The target is an EthD domain-containing protein from Alphaproteobacteria.

Target sequence: MPIRSVTLGLALCTISQAYAAPPVSTQNAPAAGPVTVEYYYRVRWGAMDEFLRLYRKNHEPILREMKKAGWITRIEERQPFTHMAGGQRWDIRVTIVYRDAESAVGAGGRYDEAALAVTQRLYPDGTALALEEAKRFSLIEEHWDVVVKPVSAD

Starting nanobody, numbered sequentially along the chain: EVQLVESGGGVVQPGGSLRLSCAASGFTSRYDYEYWYRQAAGIERELIASIGNDGSAAYVDSVKGRFTISRDNSENTMYLQMNSLRAEDTGLYYCAKFQATFIKEHLFFFPDRFVWGQGTLVTVSS

Predicted structure:
Amino acid sequence: MPIRSVTLGLALCTISQAYAAPPVSTQNAPAAGPVTVEYYYRVRWGAMDEFLRLYRKNHEPILREMKKAGWITRIEERQPFTHMAGGQRWDIRVTIVYRDAESAVGAGGRYDEAALAVTQRLYPDGTALALEEAKRFSLIEEHWDVVVKPVSAD
Amino acid sequence: EVQLVESGGGVVQPGGSLRLSCAASGFTSRYDYEYWYRQAAGIERELIASIGNDGSAAYVDSVKGRFTISRDNSENTMYLQMNSLRAEDTGLYYCAKFQATFIKEHLFFFPDRFVWGQGTLVTVSS
């Protein structure tokens, strides 16, 4: 087989490194498998509509671009359909499947660089974004996350 | 270590003006955004304005057109020019610095991402 067929995989490496995840086929080491994180928000009573408005305006578009670029493979948002009571109340759960562990929990790596570039492109007035995100954070009573894995049947 | 000191508070009549200063000391290069907050007695702190490293500014509706945030990078000082002051502007005014990297869902428990001053008191009364 000619080596030129493998060069087609190198063409996938022309995706901007500031923006897209590297092609898996061009990586030297075995890739870390996908990592699933469940993010929970408890929002102040009466603030859920404003929280969702700001989330959908200023954060969700960044996540969608990170998914489009291959850093995130799945995003799922859920609310309780019925009422929850007690100290474990959460009002929105966001489940994100990241390509690898560095993307999910690393700091200062390629995911963070790509996300910053996406943020700057989508929100050229970074100061206005910072103001509205500070507003959104003020509506959160608690926020926590759990890295999860499948339960093994074997 | 970064320290912030507010100054310029005082007593003014309605319609008057004040200029607040926030002098920063220490190594500040990792903070992307600076903020003014205010707190009236018995109320939570209220965000009122933000400024980026390039001097761009944003304001909440209640102060737009009356307040102007600015900075002097050579003096490492942020300012809040407050005009057309009203009684409801009375409160303790704080500056804050914030590292605005909210790239993942990990938003909290970065204590070194927020630095606060001690506050300067503004009283608007006749």
């Amino acid at each position: 087989m000619p080596i030129r067929s493998v060069t087609l995989g190198l063409a996938l490496c022309t995706i901007s490194q500031a923006y897209a995840a590297p092609p898996v086929s061009t990586q030297n080491a075995p890739a870390a498998g996908p990592v699933t994180v469940e993010y929970y928000y408890r929002v102040r009573w009466g603030a859920m509509d404003e929280f969702l408005r700001l989330y959908r305006k200023n954060h969700e578009p960044i996540l969608r671009e990170m998914k489009k670029a291959g850093w995130i493979t799945r995003i799922e948002e859920r609310q309780p359909f019925t009422h929850m009571a007690g100290g474990q109340r959460w009002d929105i759960r966001v489940t994100i499947v990241y390509r690898d562990a560095e993307s999910a929990v690393g700091a200062g790596g390629r995911y963070d660089e790509a996300a910053l570039a996406v943020t700057q492109r989508l929100y050229p007035d970074g100061t206005a974004l910072a103001l509205e995100e500070a507003k959104r954070f003020s509506l959160i009573e608690e926020h926590w996350d759990v890295v999860v894995k499948p339960v093994s049947a074997d | 270590e970064v320290q912030l000191v507010e100054s310029g508070g005082g007593v003014v009549q309605p319609g008057g003006s004040l200029r607040l200063s926030c002098a920063a000391s220490g190594f500040t290069s990792r903070y992307d955004y600076e903020y003014w907050y205010r707190q009236a007695a018995g109320i939570e702190r209220e965000l009122i304005a933000s400024i980026g490293n390039d001097g761009s500014a944003a304001y909440v509706d209640s102060v737009k057109g009356r307040f102007t945030i600015s900075r002097d990078n050579s003096e490492n000082t942020m300012y809040l020019q407050m005009n057309s002051l009203r009684a409801e502007d009375t409160g303790l005014y704080y500056c804050a610095k914030f590292q605005a990297t909210f790239i993942k869902e990990h938003l909290f428990f970065f204590p070194d991402r927020f630095v606060w001053g001690q506050g300067t008191l503004v009283t608007v009364s006749s």

All structures and binding outcomes here are computer predictions, not measurements.

## Trial 1: E105T

E105T: predicted binding holds steady versus the baseline, which is the best design so far and here the starting nanobody. In the binder's CDR3, E105 lies against target Y39, H59 and I96, and hydrogen-bonds to Y41, Y55, H59 and, through its backbone, H143. Threonine only grazes target H59 and Y111, and the binder shifts, costing its F102 and K104 some contacts too. These losses leave the neutral result unexplained. The baseline keeps E105.

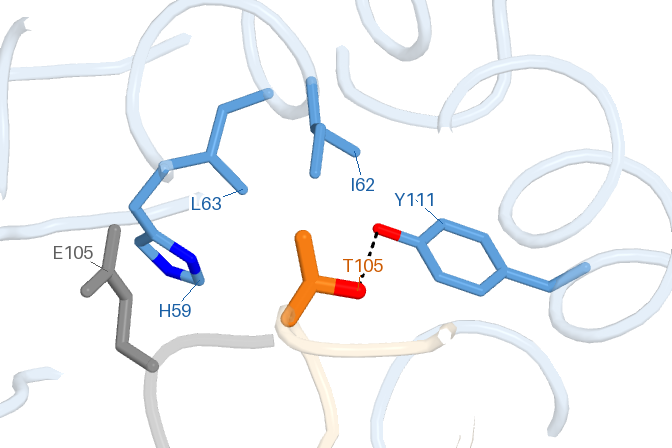
E105T near target H59, I62, L63 and Y111, with the old binder overlaid on the new pose, the old side chain gray, the new one orange and target residues blue. Throughout, dashed lines are the polar contacts of just the one model drawn; some don't hold up in repeat predictions, and the text doesn't count them.

## Trial 2: Y33R and S56R

With Y33R and S56R, the predicted grip on the target is far looser than before. In the baseline, Y33 of CDR1 rests on target G126, T127 and A130 and hydrogen-bonds to the G126 backbone, while S56 of CDR2 hydrogen-bonds to T127. The variant cannot be placed reliably. Long, charged arginines may fit poorly this close to the helix, though neither can be blamed alone. Both are dropped.

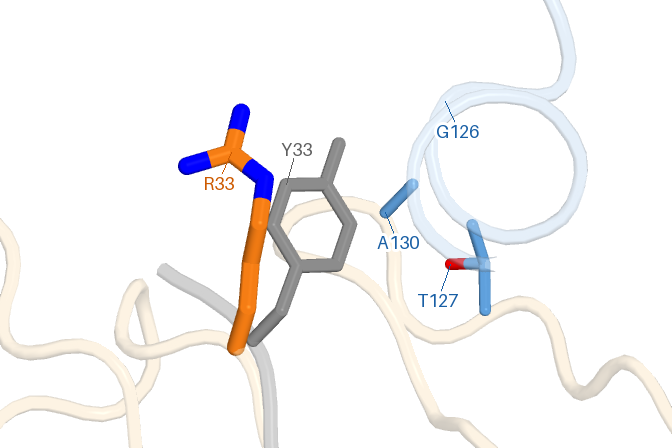
Y33R overlaid on the earlier pose, beside target G126, T127 and A130.

## Trial 3: F102T and F109G

The variant with F102T and F109G shows improved predicted binding. Binder F102 leans on target F137, whereas T102 meets target A107 in a shifted pose. Binder F109 has no steady partner, and G109 lightly brushes target F137, I140 and H143. Binder E105 loses its hydrogen bonds to target H59 and H143, and binder L107 leaves F137. Removing bulky rings may let CDR3 settle more comfortably, but the separate effects are unknown. Both replacements enter the baseline.

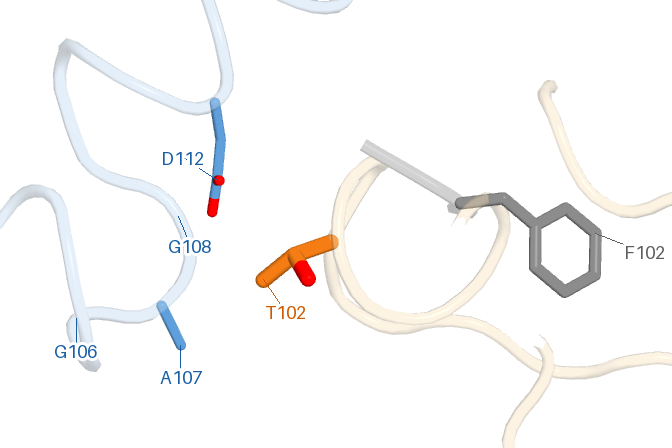
F102T near target G106, A107, G108 and D112, with the old binder overlaid on the new pose.

## Trial 4: Y35N, I103L and F114Y

Y35N, I103L and F114Y: predicted binding deteriorates sharply versus the baseline. Beforehand, binder Y35 covers target A130 and A134, binder I103 meets target D112 and A115, and binder F114 sits against target F137. No dependable pose emerges afterward. A small, polar asparagine is plausibly a poor substitute for a ring lying over alanines, although the other replacements may contribute. None is kept.

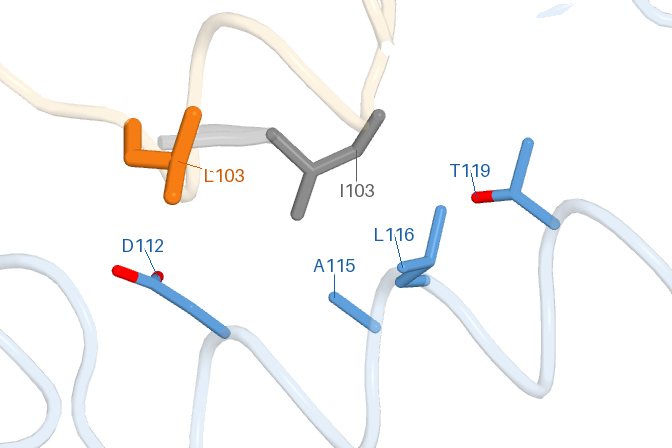
I103L overlaid on the earlier pose, beside target D112, A115, L116 and T119.

## Trial 5: I103V

The I103V variant's modelled grip is looser than before. Isoleucine at this CDR3 position nestles against D112 and A115 on a target helix, while valine, one carbon smaller, only just reaches D112. The position therefore seems to need enough nonpolar reach to meet the helix. I103 stays.

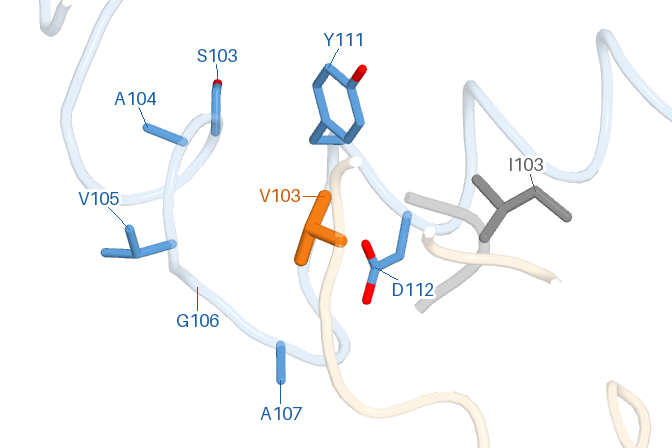
I103V near target S103 through A107, Y111 and D112, with the old binder overlaid on the new pose.

## Trial 6: Y35M, A57S and H106A

The variant with Y35M, A57S and H106A shows greatly reduced predicted binding. In the baseline, binder A57 and H106 make only glancing contact with target T127 and F137 respectively, while binder Y35 lies over target A130 and A134. With no trustworthy pose for the variant, the lost tyrosine ring is a reasonable suspect but not an isolated cause. The baseline is unchanged.

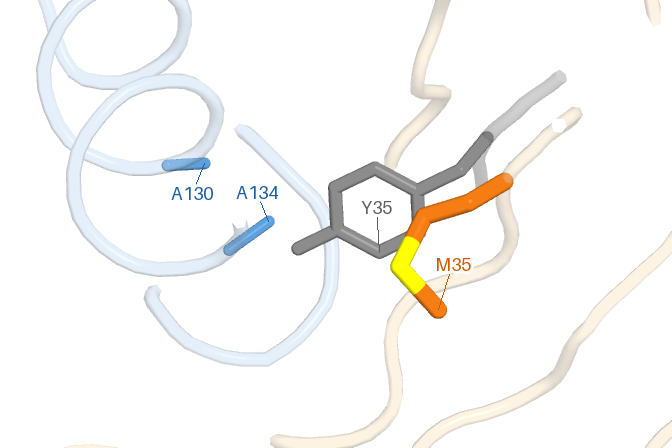
Y35M beside target A130 and A134.

## Trial 7: I51N, T102R and L107Q

I51N, T102R and L107Q: computed binding falls far below the baseline. Before the change, binder I51 skims target T127 and binder T102 rests on target A107. Binder L107 lies against target H59 and I62, with a backbone hydrogen bond to R136. The variant's placement is too uncertain to assign contacts. Polar amides may undo hydrophobic packing, or arginine may crowd the target loop. All three are discarded.

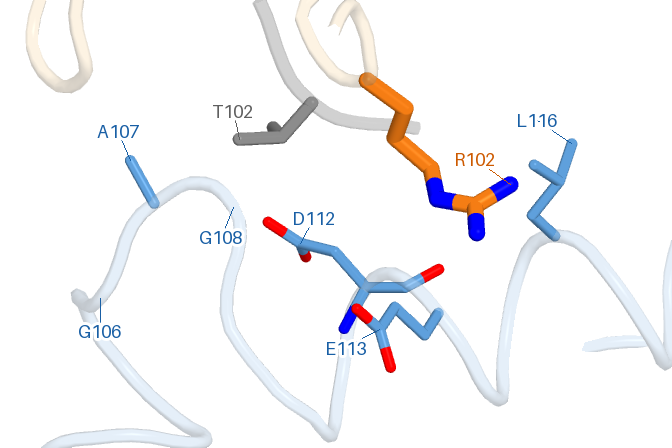
T102R overlaid on the earlier pose, near target G106, A107, G108, D112, E113 and L116.

## Trial 8: Y35L

The Y35L variant's predicted grip is much looser than before. This replacement alone, removing the ring that covers target A130 and A134, leaves the binder without a reliable pose. Leucine is hydrophobic, so the site probably needs tyrosine's flat shape, length or hydroxyl. That reading also fits the asparagine and methionine variants, and means their companion replacements need not have been harmful. Y35 is retained.

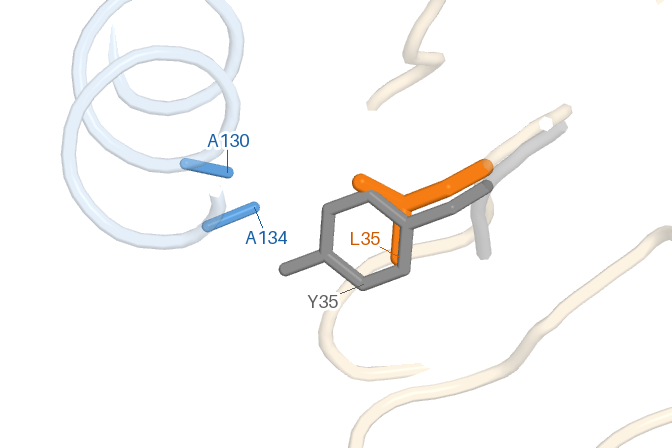
Y35L beside target A130 and A134.

## Trial 9: I51E, A58F and G109R

The variant with I51E, A58F and G109R shows a large drop in predicted binding. The small A58 of CDR2 tucks against target T127, A128 and L131. Binder I51 only grazes target T127, as binder G109 does target F137, I140 and H143. The variant has no well-defined position on the target. Phenylalanine may be too large for the alanine's space, but the new charges could matter too. None carries forward.

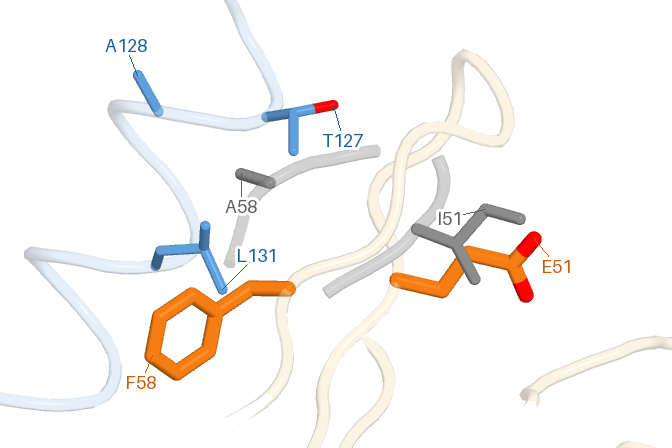
A58F and I51E near target T127, A128 and L131.

## Trial 10: H106F

H106F: predicted binding improves over the baseline. The CDR3 histidine scarcely reaches target F137, whereas phenylalanine settles against target L129 and A130. Binder framework residue L47 also gains contact with target K135. A larger, nonpolar ring likely suits this leucine and alanine surface better than polar histidine does. F106 joins the baseline.

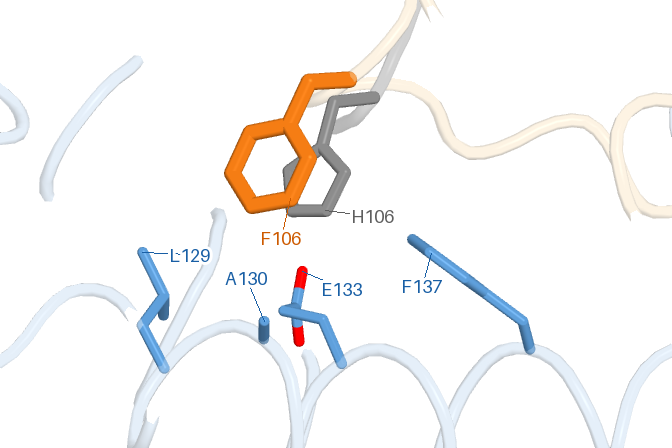
H106F among target L129, A130, E133 and F137.

## Trial 11: I103F and F110G

With I103F and F110G, the computed grip is tighter than before. Binder F103 keeps isoleucine's contacts with target D112, A115 and L116, extends to T119 and adds a backbone hydrogen bond to D112. Binder F110 rests on target H143, while G110 merely brushes target F137.

Nearby, binder F108 gains contact with target I96 and a backbone hydrogen bond to H143. Binder K104 trades its salt bridge to target D112 and its hydrogen bond to G106 for a backbone hydrogen bond to D112. The gain could reflect wider helix coverage, a more adaptable loop, or both. The pair is adopted.

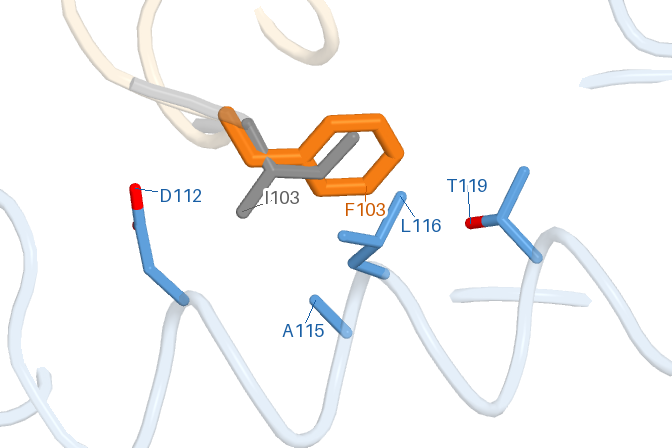
I103F beside target D112, A115, L116 and T119.

## Trial 12: N53R and F103L

The variant with N53R and F103L shows essentially unchanged predicted binding. Binder position 53 has no steady target contact with either side chain. L103 keeps target A115 and L116 but gives up D112 and T119, and binder L47 leaves target A134. Perhaps in compensation, binder K104 meets target A104 and recovers its G106 hydrogen bond and D112 salt bridge, in place of its backbone bond to D112. The baseline keeps N53 and F103.

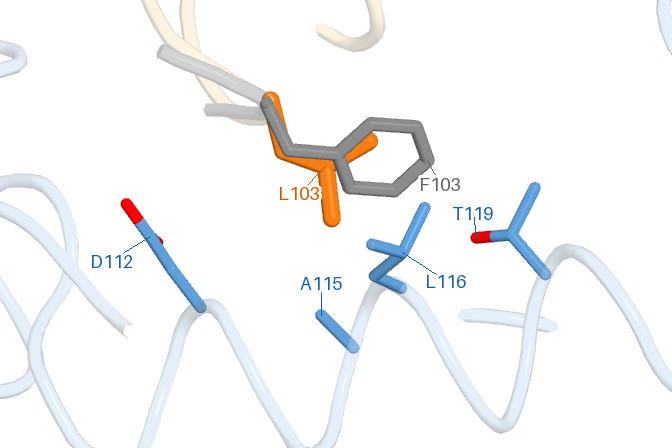
F103L beside target D112, A115, L116 and T119.

## Trial 13: Y31F, T101K and F103I

Y31F, T101K and F103I: modelled binding improves over the baseline. In CDR1, F31 sits against target L116, which tyrosine hardly reaches, while binder position 101 has no steady partner before or after. The restored I103 contacts target D112, A115 and L116, without the T119 contact or backbone bond of F103.

Binder K104 again swaps its backbone bond to target D112 for the salt bridge and the G106 hydrogen bond, and binder F106 renews contact with target L129. Binder T102 leaves target A107, and binder F108 loses its bond to target H143. Better nonpolar cover of L116 may help, but no single replacement can be credited. All three carry forward.

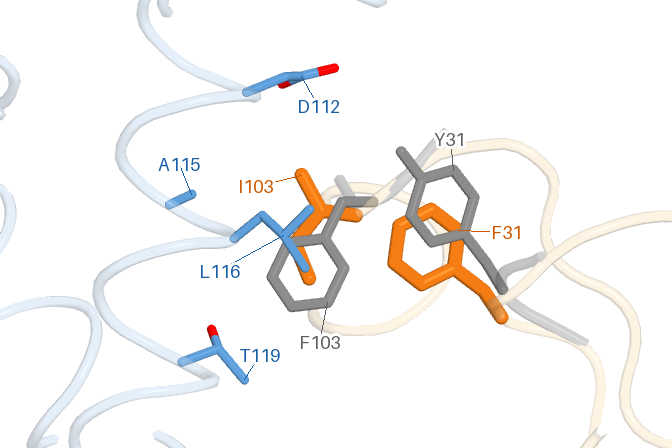
F103I and Y31F beside target D112, A115, L116 and T119.

## Trial 14: R30F, Y33T and L107T

With R30F, Y33T and L107T, the expected grip is far looser than before. Binder R30 skims target L116 and Q120; F30 rests on L116, but neighbouring F31 loses that contact. Binder T33 keeps only target A130, where tyrosine also covers G126 and T127. Binder T107 gives up leucine's contact with target I62, and its backbone hydrogen bond moves from target H59 to R136.

The binder's K104 salt bridge and F106 contact with target L129 also disappear, although binder T102 gains target A107 and D112 and binder I103 gains target T119. The threonines may be too small to hold these patches, but the effects are not separated. The baseline stands.

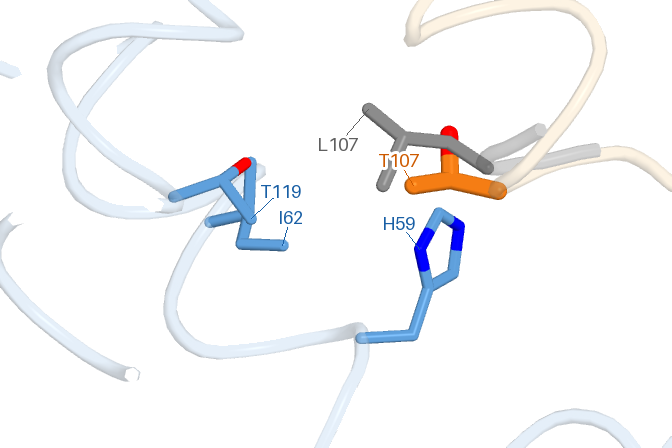
L107T near target H59, I62 and T119.

## Trial 15: F108Y

The F108Y variant shows about the same predicted binding as the baseline. Both rings lie against target Y39 and H59, and tyrosine adds a hydrogen bond to target Y98. That bond may only repay the cost of taking a hydroxyl out of water. F108 remains.

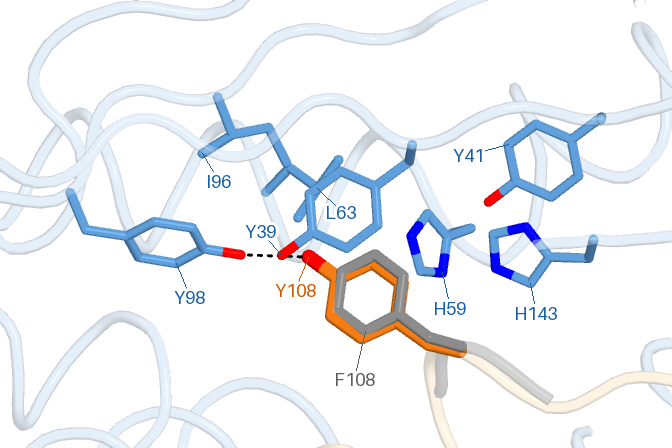
F108Y among target Y39, Y41, H59, L63, I96, Y98 and H143.

## The final design

The best design is the trial 13 variant, which differs from the start by Y31F, T101K, F102T, H106F, F109G and F110G. It is predicted to bind far better than the start, and its interface is modelled with confidence.

Final sequence: EVQLVESGGGVVQPGGSLRLSCAASGFTSRFDYEYWYRQAAGIERELIASIGNDGSAAYVDSVKGRFTISRDNSENTMYLQMNSLRAEDTGLYYCAKFQAKTIKEFLFGGPDRFVWGQGTLVTVSS

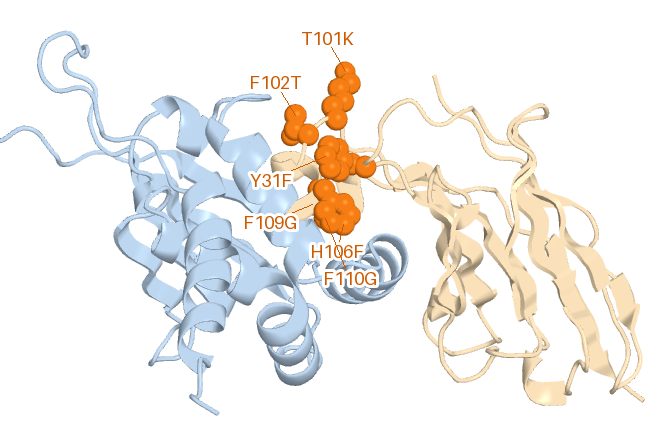
The whole final complex, with the target pale blue, the binder pale orange and side chains that differ from the start as orange spheres.

## What the target wants

The predictions favor broad cover of the target's helical stretch from G126 to F137. Binder Y33, Y35, F98, F106 and F114 supply aromatic rings, L47 and the small A58 add nonpolar contact, and S50 and S56 hydrogen-bond to target T127. Single replacements give the clearest support for tyrosine at 35 and phenylalanine at 106.

Around target D112 to L116, the favored binder has F31 and a hydrophobic residue larger than valine at 103, where isoleucine, phenylalanine and leucine all appear workable. Binder K104 pairs with target D112 and binder E44 with target R44, though neither is varied. Binder L107 meets target I62, and either phenylalanine or tyrosine at 108 suits target Y39 and H59. Small residues at binder 102, 109 and 110 are favored, but only on evidence from combined replacements.

The predictions argue against replacing binder Y35 or shortening I103 and, less directly, against losing the ring at 33, adding bulk at 56 or 58, or making 51 or 107 polar. They also caution against judging a design by its hydrogen bonds, since neither losing those of binder E105 nor adding one through Y108 appreciably changes predicted binding.